# Computed Variants of a Nanobody Against a Death-on-Curing Family Toxin

The target is a type II toxin-antitoxin system death-on-curing family toxin from Verrucomicrobiota.

Target sequence: MKPTPDDCVHLTIEIVLEIHSEALKNFGGSPAIRDEGLLASAVFAPQSTFGGKSPFTDIIEVAAAYLFYLCGNHPFVDGNKRTAMAAAIVFLRLNGIETKPDSANWEKLVLDVAAGRIDRATTTARLRKLVRIG

Starting nanobody, with residues numbered sequentially along the chain: QVQLQESGGGLVEAGGSLRLSCLGSGLTRRLLTMGWFRQAPGKEREFVASISLIFGNTNYADSVKGRFTISRDNAKNTVYLQMSSLKPEDTAVYYCAGRNLRRQIVWGQGTQVTVSS

The predicted pose of the binder on its target:
């Protein structure tokens, strides 16, 4: 049974830092954080509530928010795109959703988000095509 | 917690092949990386190969490059080490390992690989 945005397991800053470290171990680059405030903002925005309720429709939209805000906020010196992609994947896995191994479509999605070419709604729609149904 | 169970070890002649399997159970969704280490008698445990469960990329120790291939089953929770062109120097206990989101390493119990000359 999949959780809702109101009862899902969210990422922490510590989890995102581990994902970043793993990305750099595999692809290289500086481990430095460019902006800690922008990191915190990107990690907490998907967890936002109004009156105790998430504004997001489902956990795929929440995952897209992690991808979108980590890419857009650019909190690291290196590895922002890979970390944003991996954060979405890890969030989905923690909440019972597996993703497709379509690396070309993942790369295209992340590049479009990082370049500012698509908004969060479009990011969500494309992410839905990269998850496995049931 | 995560439990890792190795299988596929045994006795094989030099030049032969063996496939090790590592089945994960429990909280395997918390793992970032899985891999293999080995320990020969009187030696320290050494890295053999790893695969990122997130990024899919692989890494190999120099001593096994070109001979060993690590892969992940599409059904998930299982990682394989295909060993080819085995040498007596590959004789060791092979351990499956997983690295989780909290920098902790989970170890399997190990499986013996013996390569005879």
């Amino acid at each position: 049974m999949k959780p809702t945005p109101d009862d899902c397991v969210h990422l922490t800053i510590e989890i995102v830092l581990e994902i970043h470290s793993e990305a750099l171990k595999n692809f290289g680059g500086s481990p430095a954080i460019r902006d800690e405030g922008l990191l915190a903002s990107a990690v907490f925005a998907p967890q936002s509530t109004f009156g105790g309720k998430s504004p997001f429709t489902d956990i795929i939209e929440v995952a897209a928010a992690y991808l979108f805000y980590l890419c857009g906020n650019h909190p690291f010196v290196d590895g922002n795109k890979r970390t944003a992609m991996a954060a979405a994947i890890v969030f989905l896995r923690l909440n019972g959703i597996e993703t497709k191994p379509d690396s070309a479509n993942w790369e295209k999605l992340v590049l479009d988000v990082a370049a500012g070419r698509i908004d969060r709604a479009t990011t969500t729609a494309r992410l839905r095509k990269l998850v496995r149904i049931g | 917690q995560v439990q890792l169970q190795e299988s596929g070890g045994g006795l094989v002649e030099a030049g032969g092949s063996l496939r090790l399997s590592c089945l994960g159970s429990g909280l395997t969704r918390r793992l970032l990386t899985m891999g293999w280490f080995r320990q020969a008698p009187g030696k320290e445990r050494e890295f053999v190969a790893s695969i990122s469960l997130i990024f899919g990329n692989t890494n190999y120790a120099d001593s096994v490059k070109g001979r060993f291939t690590i892969s992940r089953d599409n059904a998930k929770n299982t990682v394989y080490l295909q060993m080819s062109s085995l040498k007596p120097e590959d004789t060791a206990v092979y351990y499956c390992a997983g690295r989780n989101l909290r920098r902790q390493i989970v170890w399997g119990q190990g499986t013996q690989v013996t390569v005879s000359s």

All structures and binding effects described here are computational predictions, not experimental measurements.

## L53Q

The first mutation replaces Leu53, in CDR2, with glutamine. In the starting design, which serves as the first template, this leucine makes only marginal contact with the target's Arg93. Predicted binding is much weaker, and the template stays unchanged. The model does not settle on a reliable placement for the variant, so no new contact can be read. The slight contact of Leu53 does not explain so large a loss.

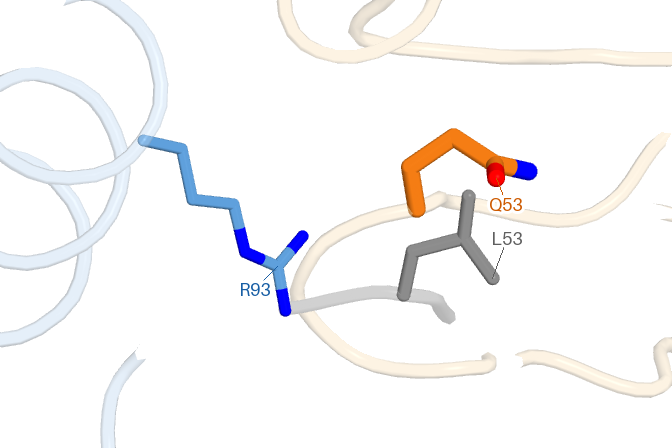
Close-up of L53Q near the target's Arg93, with the old side chain in gray, the new one in orange and the target in blue. In every panel, a dashed line is a polar contact in that particular model; the description keeps to bonds found in a majority of the models.

## S52Q

The neighbouring CDR2 residue, Ser52, sits close to the target's Asn26 but hardly touches it. Here it becomes glutamine. Predicted binding is stronger, and the variant becomes the template. Gln52 hydrogen-bonds to both the side chain and the backbone of the target's Glu22. Elsewhere, the backbone hydrogen bond from Leu31 to Arg93 and the packing of Phe55 on Phe27 disappear. A likely reason for the gain is that the longer polar side chain reaches a partner that serine does not.

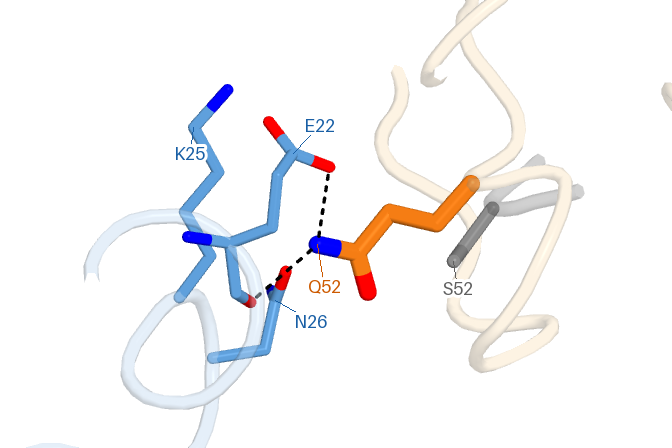
Close-up of S52Q with the target's Glu22, Lys25 and Asn26.

## R29E

Arg29, in CDR1, packs on the target's Arg93 and Gly96. This mutation reverses its charge. Predicted binding is much weaker than the template's, so Arg29 is retained. Glu29 packs on Arg93 and Leu94 instead. An acidic side chain beside a target arginine should be favourable, so the contacts do not account for the result.

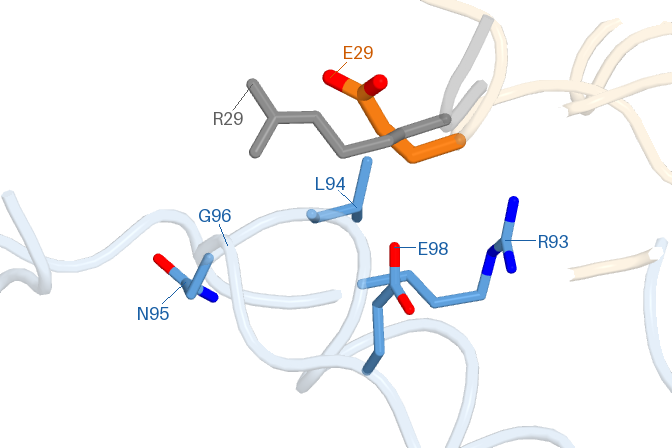
Close-up of R29E with the target's Arg93, Leu94, Asn95, Gly96 and Glu98.

## R29W and F55Y

Two mutations come together. Arg29 in CDR1, packed on the target's Arg93 and Gly96, becomes tryptophan. Phe55 in CDR2, which packs on Glu22, Ala23, Arg82, Met85 and Ala86, becomes tyrosine. The pair gives much weaker predicted binding and is not carried forward. Neither new side chain has a dependable modelled position. Tyrosine's added hydroxyl may suit Phe55's largely buried surroundings poorly, but the loss cannot be assigned to either mutation.

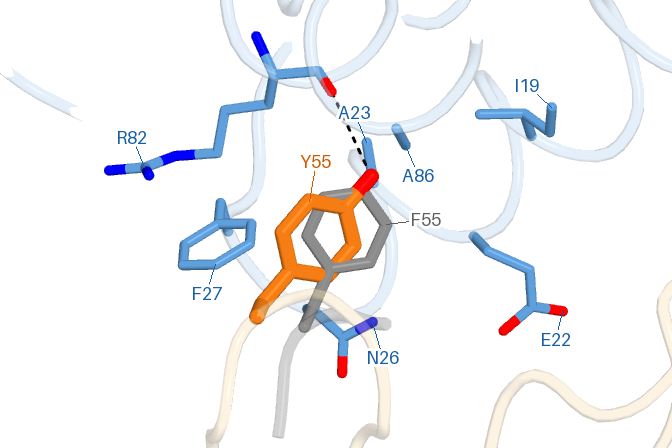
Close-up of F55Y with the target's Ile19, Glu22, Ala23, Asn26, Phe27, Arg82 and Ala86.

## T33S and I54S

This variant places serine at two positions. Thr33, in CDR1, hydrogen-bonds to the target's Glu22, while Ile54, in CDR2, packs on Ala86, Ile89, Val90 and Arg93. Much weaker binding is predicted, and the template stands. The computed complex is too uncertain to show what either serine does. Replacing isoleucine with a small polar residue probably sacrifices hydrophobic packing, although the two effects are not separated.

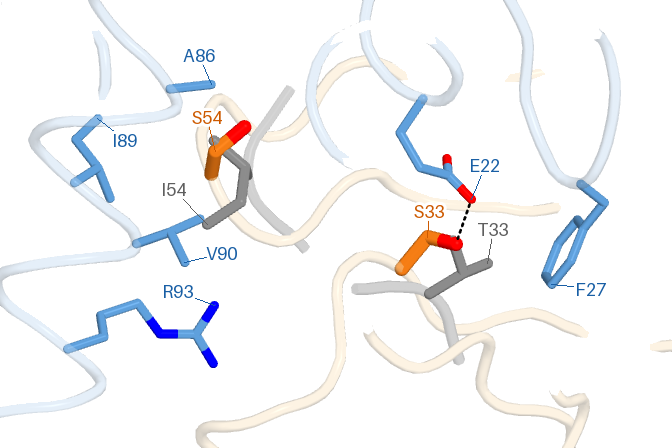
Close-up of T33S and I54S with the target's Glu22, Phe27, Ala86, Ile89, Val90 and Arg93.

## R99K

Arg99, in CDR3, forms salt bridges with the target's Glu18 and Glu22. The mutation to lysine keeps the positive charge but changes the shape of the group that carries it. Predicted binding is essentially unchanged, and arginine remains in the template. Lys99 forms salt bridges with the same two glutamates, which suggests that positive charge matters more here than the exact side chain.

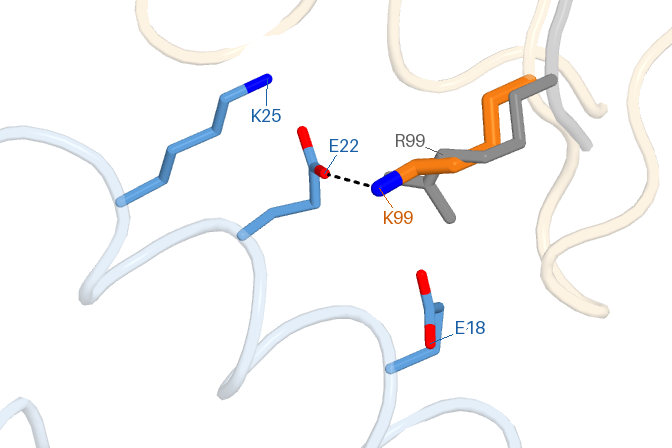
Close-up of R99K with the target's Glu18, Glu22 and Lys25.

## R99S

At the same CDR3 position, Arg99 and its salt bridges to Glu18 and Glu22 now give way to serine, which is short and uncharged. Predicted binding is weaker, though not drastically so, and the template is kept. Ser99 has no lasting contact with the target. Arg103 of the binder gains a hydrogen bond to the target's Ser21, but this does not make up the difference. Loss of the charge pairing is the likely cause, in keeping with the tolerance for lysine.

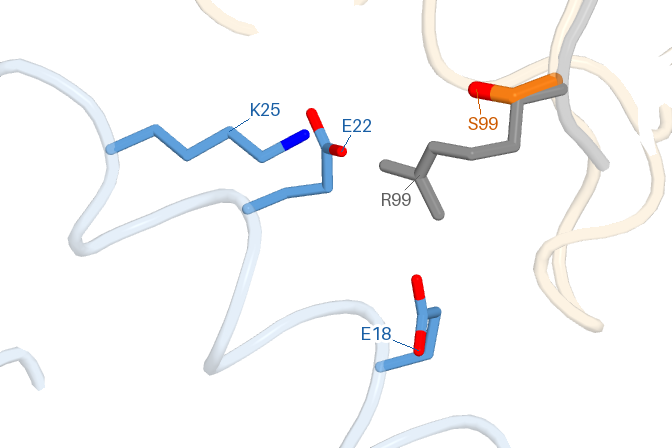
Close-up of R99S with the target's Glu18, Glu22 and Lys25.

## T28E and R103P

Thr28, in CDR1, only grazes the target's Arg93. Arg103, in CDR3, packs on Glu18 and forms a salt bridge with it. They become glutamate and proline, respectively. The combination has much weaker predicted binding and is set aside. No trustworthy arrangement emerges for either new residue. Proline cannot supply the positive charge that pairs with Glu18, a plausible contributor, but T28E may also play a part.

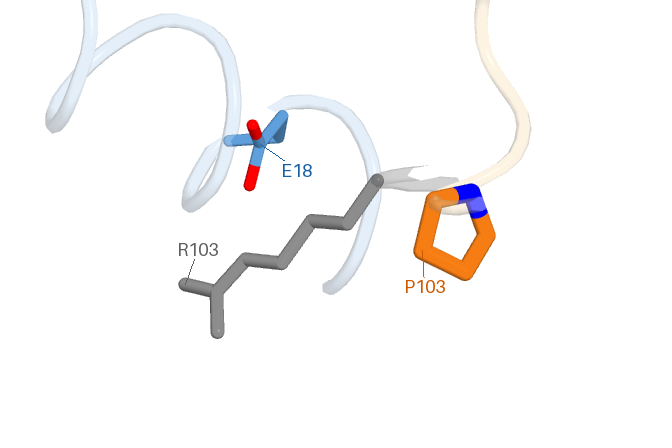
Close-up of R103P with the target's Glu18, the variant laid onto the earlier design's pose.

## F55L

Phe55 of CDR2 is changed alone, to leucine. The phenylalanine lies against the target's Glu22, Ala23, Arg82, Met85 and Ala86. The template survives this comparison, as the variant's predicted binding is much weaker. Leu55 retains packing only on Ala23 and Ala86, while Asn57 newly packs on Phe27. Leucine is hydrophobic but smaller and not aromatic, so it probably covers too little of this surface.

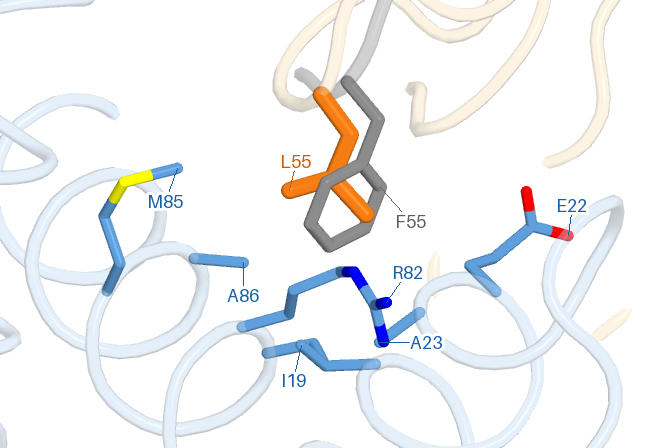
Close-up of F55L with the target's Ile19, Glu22, Ala23, Arg82, Met85 and Ala86.

## L32F and F55S

Leu32, in CDR1, packs on the target's Glu18 and Glu22, and Phe55 has the broad contacts just described. The variant enlarges the first to phenylalanine and reduces the second to serine. It shows much weaker predicted binding, leaving the template in place. The modelled pose is not firm enough to assign contacts. Serine can replace neither the bulk nor the aromatic ring of Phe55, which may explain much of the loss, but the effect of L32F remains unknown.

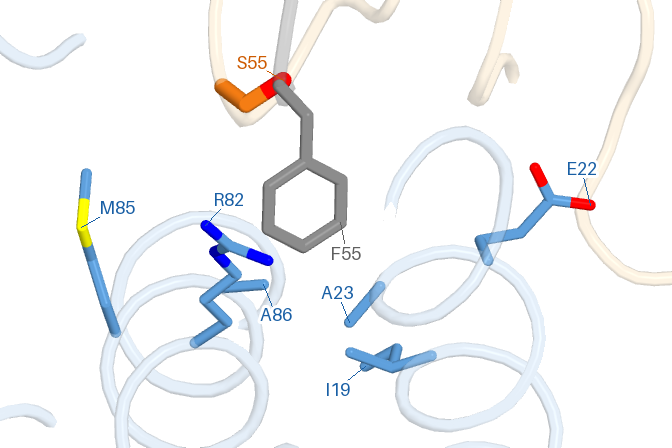
Close-up of F55S with the target's Ile19, Glu22, Ala23, Arg82, Met85 and Ala86.

## R102Y

Arg102 lies in CDR3, between residues that touch the target, but has no stable contact of its own. It is mutated to tyrosine. Predicted binding is stronger, and Tyr102 enters the template alongside Gln52. The new side chain packs on the target's Ile15. An aromatic ring is better suited than a charged arginine to a hydrophobic neighbour, which probably accounts for the gain.

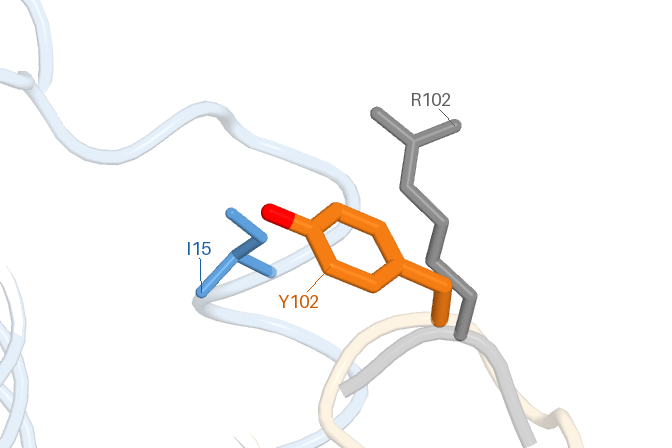
Close-up of R102Y with the target's Ile15.

## F55N

Asparagine now takes the place of Phe55 in CDR2, where the aromatic side chain packs on the target's Glu22, Ala23, Arg82, Met85 and Ala86. The variant is much weaker in predicted binding, and phenylalanine stays. Its binding arrangement cannot be modelled with confidence. Asparagine is polar and smaller, so it likely fails to replace the hydrophobic packing.

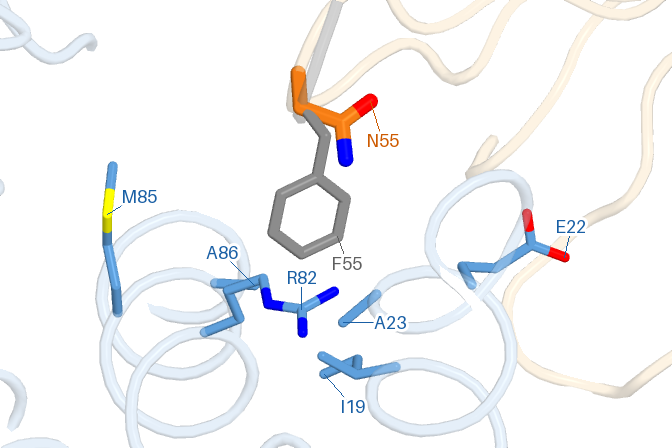
Close-up of F55N with the target's Ile19, Glu22, Ala23, Arg82, Met85 and Ala86.

## Q52E

Gln52, the CDR2 residue introduced earlier, hydrogen-bonds to the side chain and backbone of the target's Glu22. Glutamate has nearly the same size but carries a negative charge. Predicted binding is much weaker, so glutamine is kept. Glu52 sits close to the like-charged Glu22 and hydrogen-bonds to Asn26 instead, while Asn57 packs on Phe27. Repulsion between the two acidic groups is the probable reason.

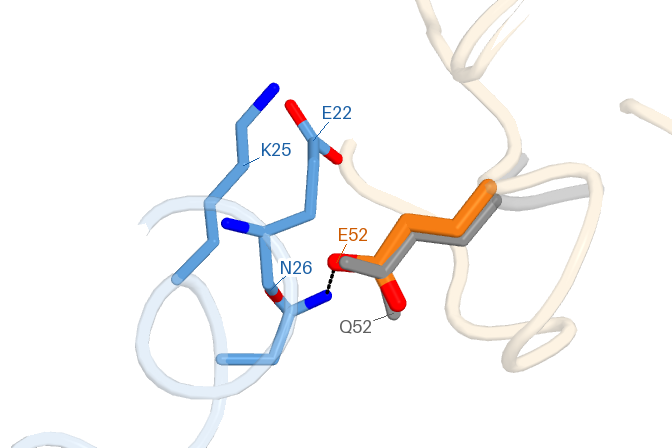
Close-up of Q52E with the target's Glu22, Lys25 and Asn26.

## R29E and N57G

Arg29 in CDR1, which packs on the target's Arg93 and Gly96, becomes glutamate, and Asn57 in CDR2, which packs on Asn26, becomes glycine. The pair gives stronger predicted binding, and both mutations join the template. Glu29 packs on Arg93 and Leu94, while Gly57 hardly meets Asn26. Opposite charges at Glu29 and Arg93 may help, yet R29E alone was much weaker on the earlier template, before R102Y. Whether N57G, the altered background or both make the difference is unresolved.

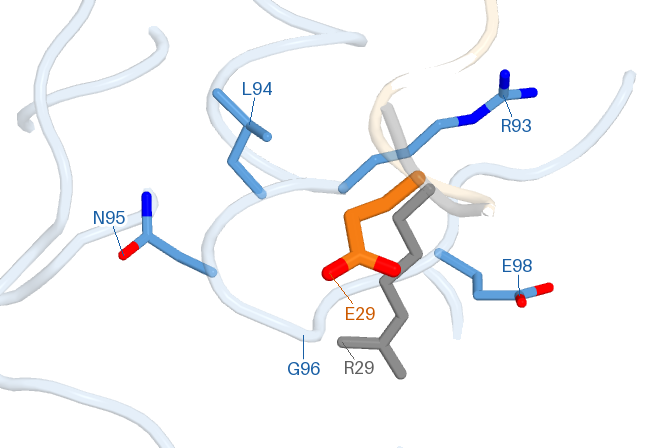
Close-up of R29E with the target's Arg93, Leu94, Asn95, Gly96 and Glu98.

## R30F and Q52L

Arg30, in CDR1, only brushes the target's Leu94, whereas Gln52, in CDR2, holds its hydrogen bonds to Glu22. They become phenylalanine and leucine. Predicted binding is much weaker, and neither mutation is adopted. Phe30 packs on Val90, Arg93 and Leu94, and Leu52 packs on Lys25, but Glu29 loses its contacts with Arg93 and Leu94. Leucine cannot replace glutamine's side-chain hydrogen bonds, a likely part of the loss, though the pair does not isolate it.

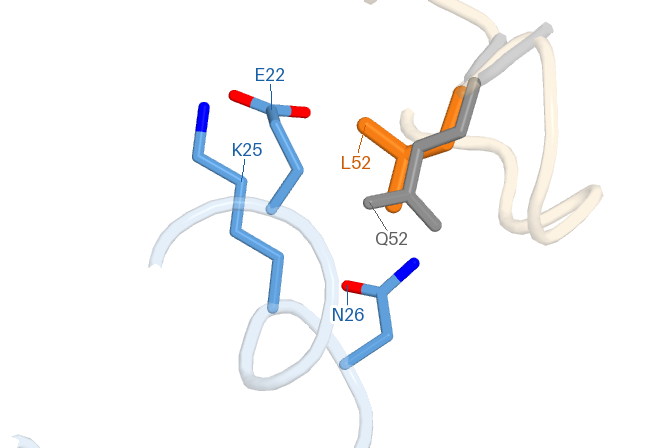
Close-up of Q52L with the target's Glu22, Lys25 and Asn26.

## T33A

Thr33 of CDR1, hydrogen-bonded to the target's Glu22, is reduced to alanine. Predicted binding stays about the same, and the template keeps threonine. Ala33 makes only slight contact with Glu22, and the binder's framework residue Arg72 no longer lies close to the like-charged Arg93. The threonine hydrogen bond therefore appears to contribute little overall, or its loss is offset elsewhere.

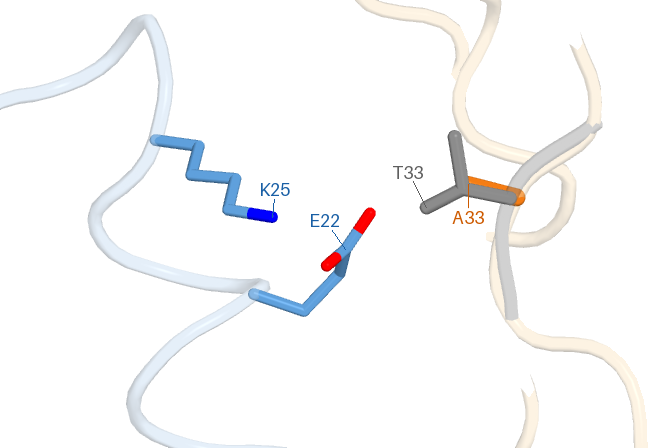
Close-up of T33A with the target's Glu22 and Lys25.

## N100D

Asn100, in CDR3, comes only marginally near the target's Glu18. Its mutation to aspartate adds a negative charge. There is no appreciable change in predicted binding, and asparagine is retained. Asp100 has no consistent contact with the target, which fits a position that contributes little directly.

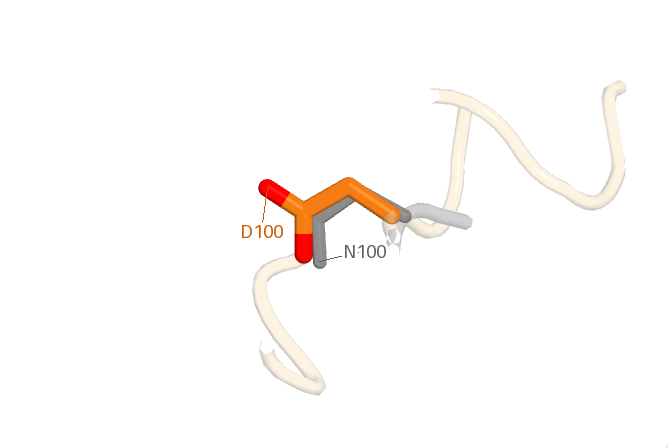
Close-up of N100D, where no target residue is close enough to be drawn.

## T33L and R99P

Thr33, in CDR1, hydrogen-bonds to the target's Glu22. Arg99, in CDR3, packs on Glu22 and forms salt bridges with Glu18 and Glu22. They are replaced by leucine and proline. The variant has much weaker predicted binding, and the template is unchanged. No dependable pose shows where the new side chains lie. Proline removes the charge that pairs with the glutamates, probably a disadvantage, but the larger, hydrophobic Leu33 may contribute as well.

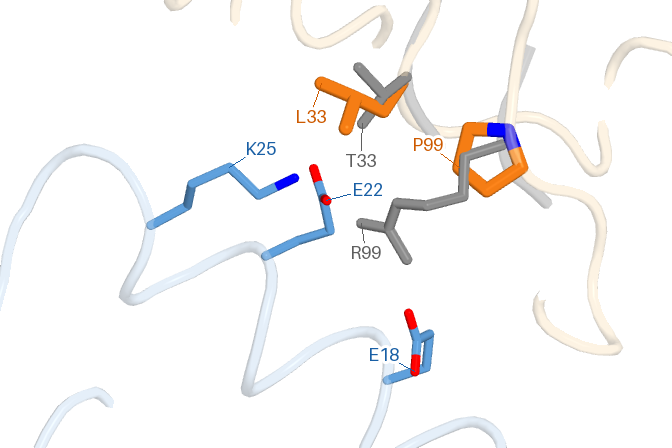
Close-up of T33L and R99P with the target's Glu18, Glu22 and Lys25, the variant laid onto the earlier design's pose.

## The final design

The best design combines S52Q, R102Y, R29E and N57G, and its predicted binding is much stronger than that of the starting nanobody.

Final nanobody sequence: QVQLQESGGGLVEAGGSLRLSCLGSGLTERLLTMGWFRQAPGKEREFVASIQLIFGGTNYADSVKGRFTISRDNAKNTVYLQMSSLKPEDTAVYYCAGRNLYRQIVWGQGTQVTVSS

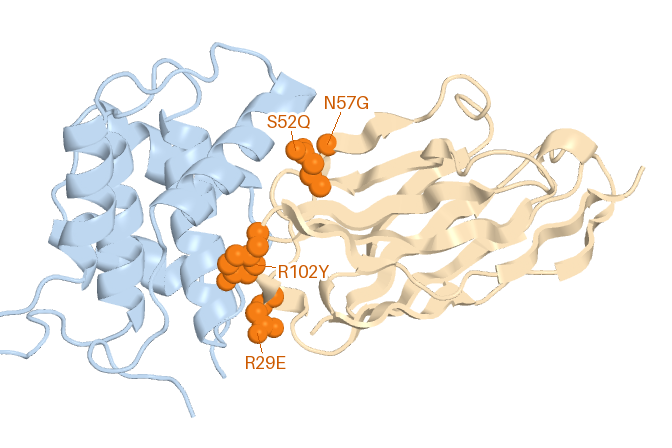
The whole final complex, with the target in pale blue, the binder in pale orange and the side chains that differ from the start as orange spheres.

## What this target wants from a binder

The predictions favor a large aromatic residue at position 55, set against the target's Glu22, Ala23, Arg82, Met85 and Ala86. Phenylalanine is the best residue tried: leucine and asparagine each fail alone, and tyrosine and serine fail in pairs. Ile54 probably needs to stay hydrophobic, but its only replacement came with T33S. Leu53 should also be kept, although its contacts do not say why.

The acidic patch of Glu18 and Glu22 favors positive charge at position 99, where arginine and lysine perform alike and serine is weaker. Arg103 probably serves the same patch, though its replacement was tested only alongside T28E. At position 52, a neutral side chain that can hydrogen-bond to Glu22 is preferred: glutamine improves on serine, while glutamate is to be avoided.

Near Ile15, tyrosine at position 102 is favored over arginine. Glutamate at position 29 is supported only together with Gly57 in the later template, so it is not a general rule. Positions 33 and 100 look more permissive, since T33A and N100D change little, but that tolerance should not be assumed for larger replacements.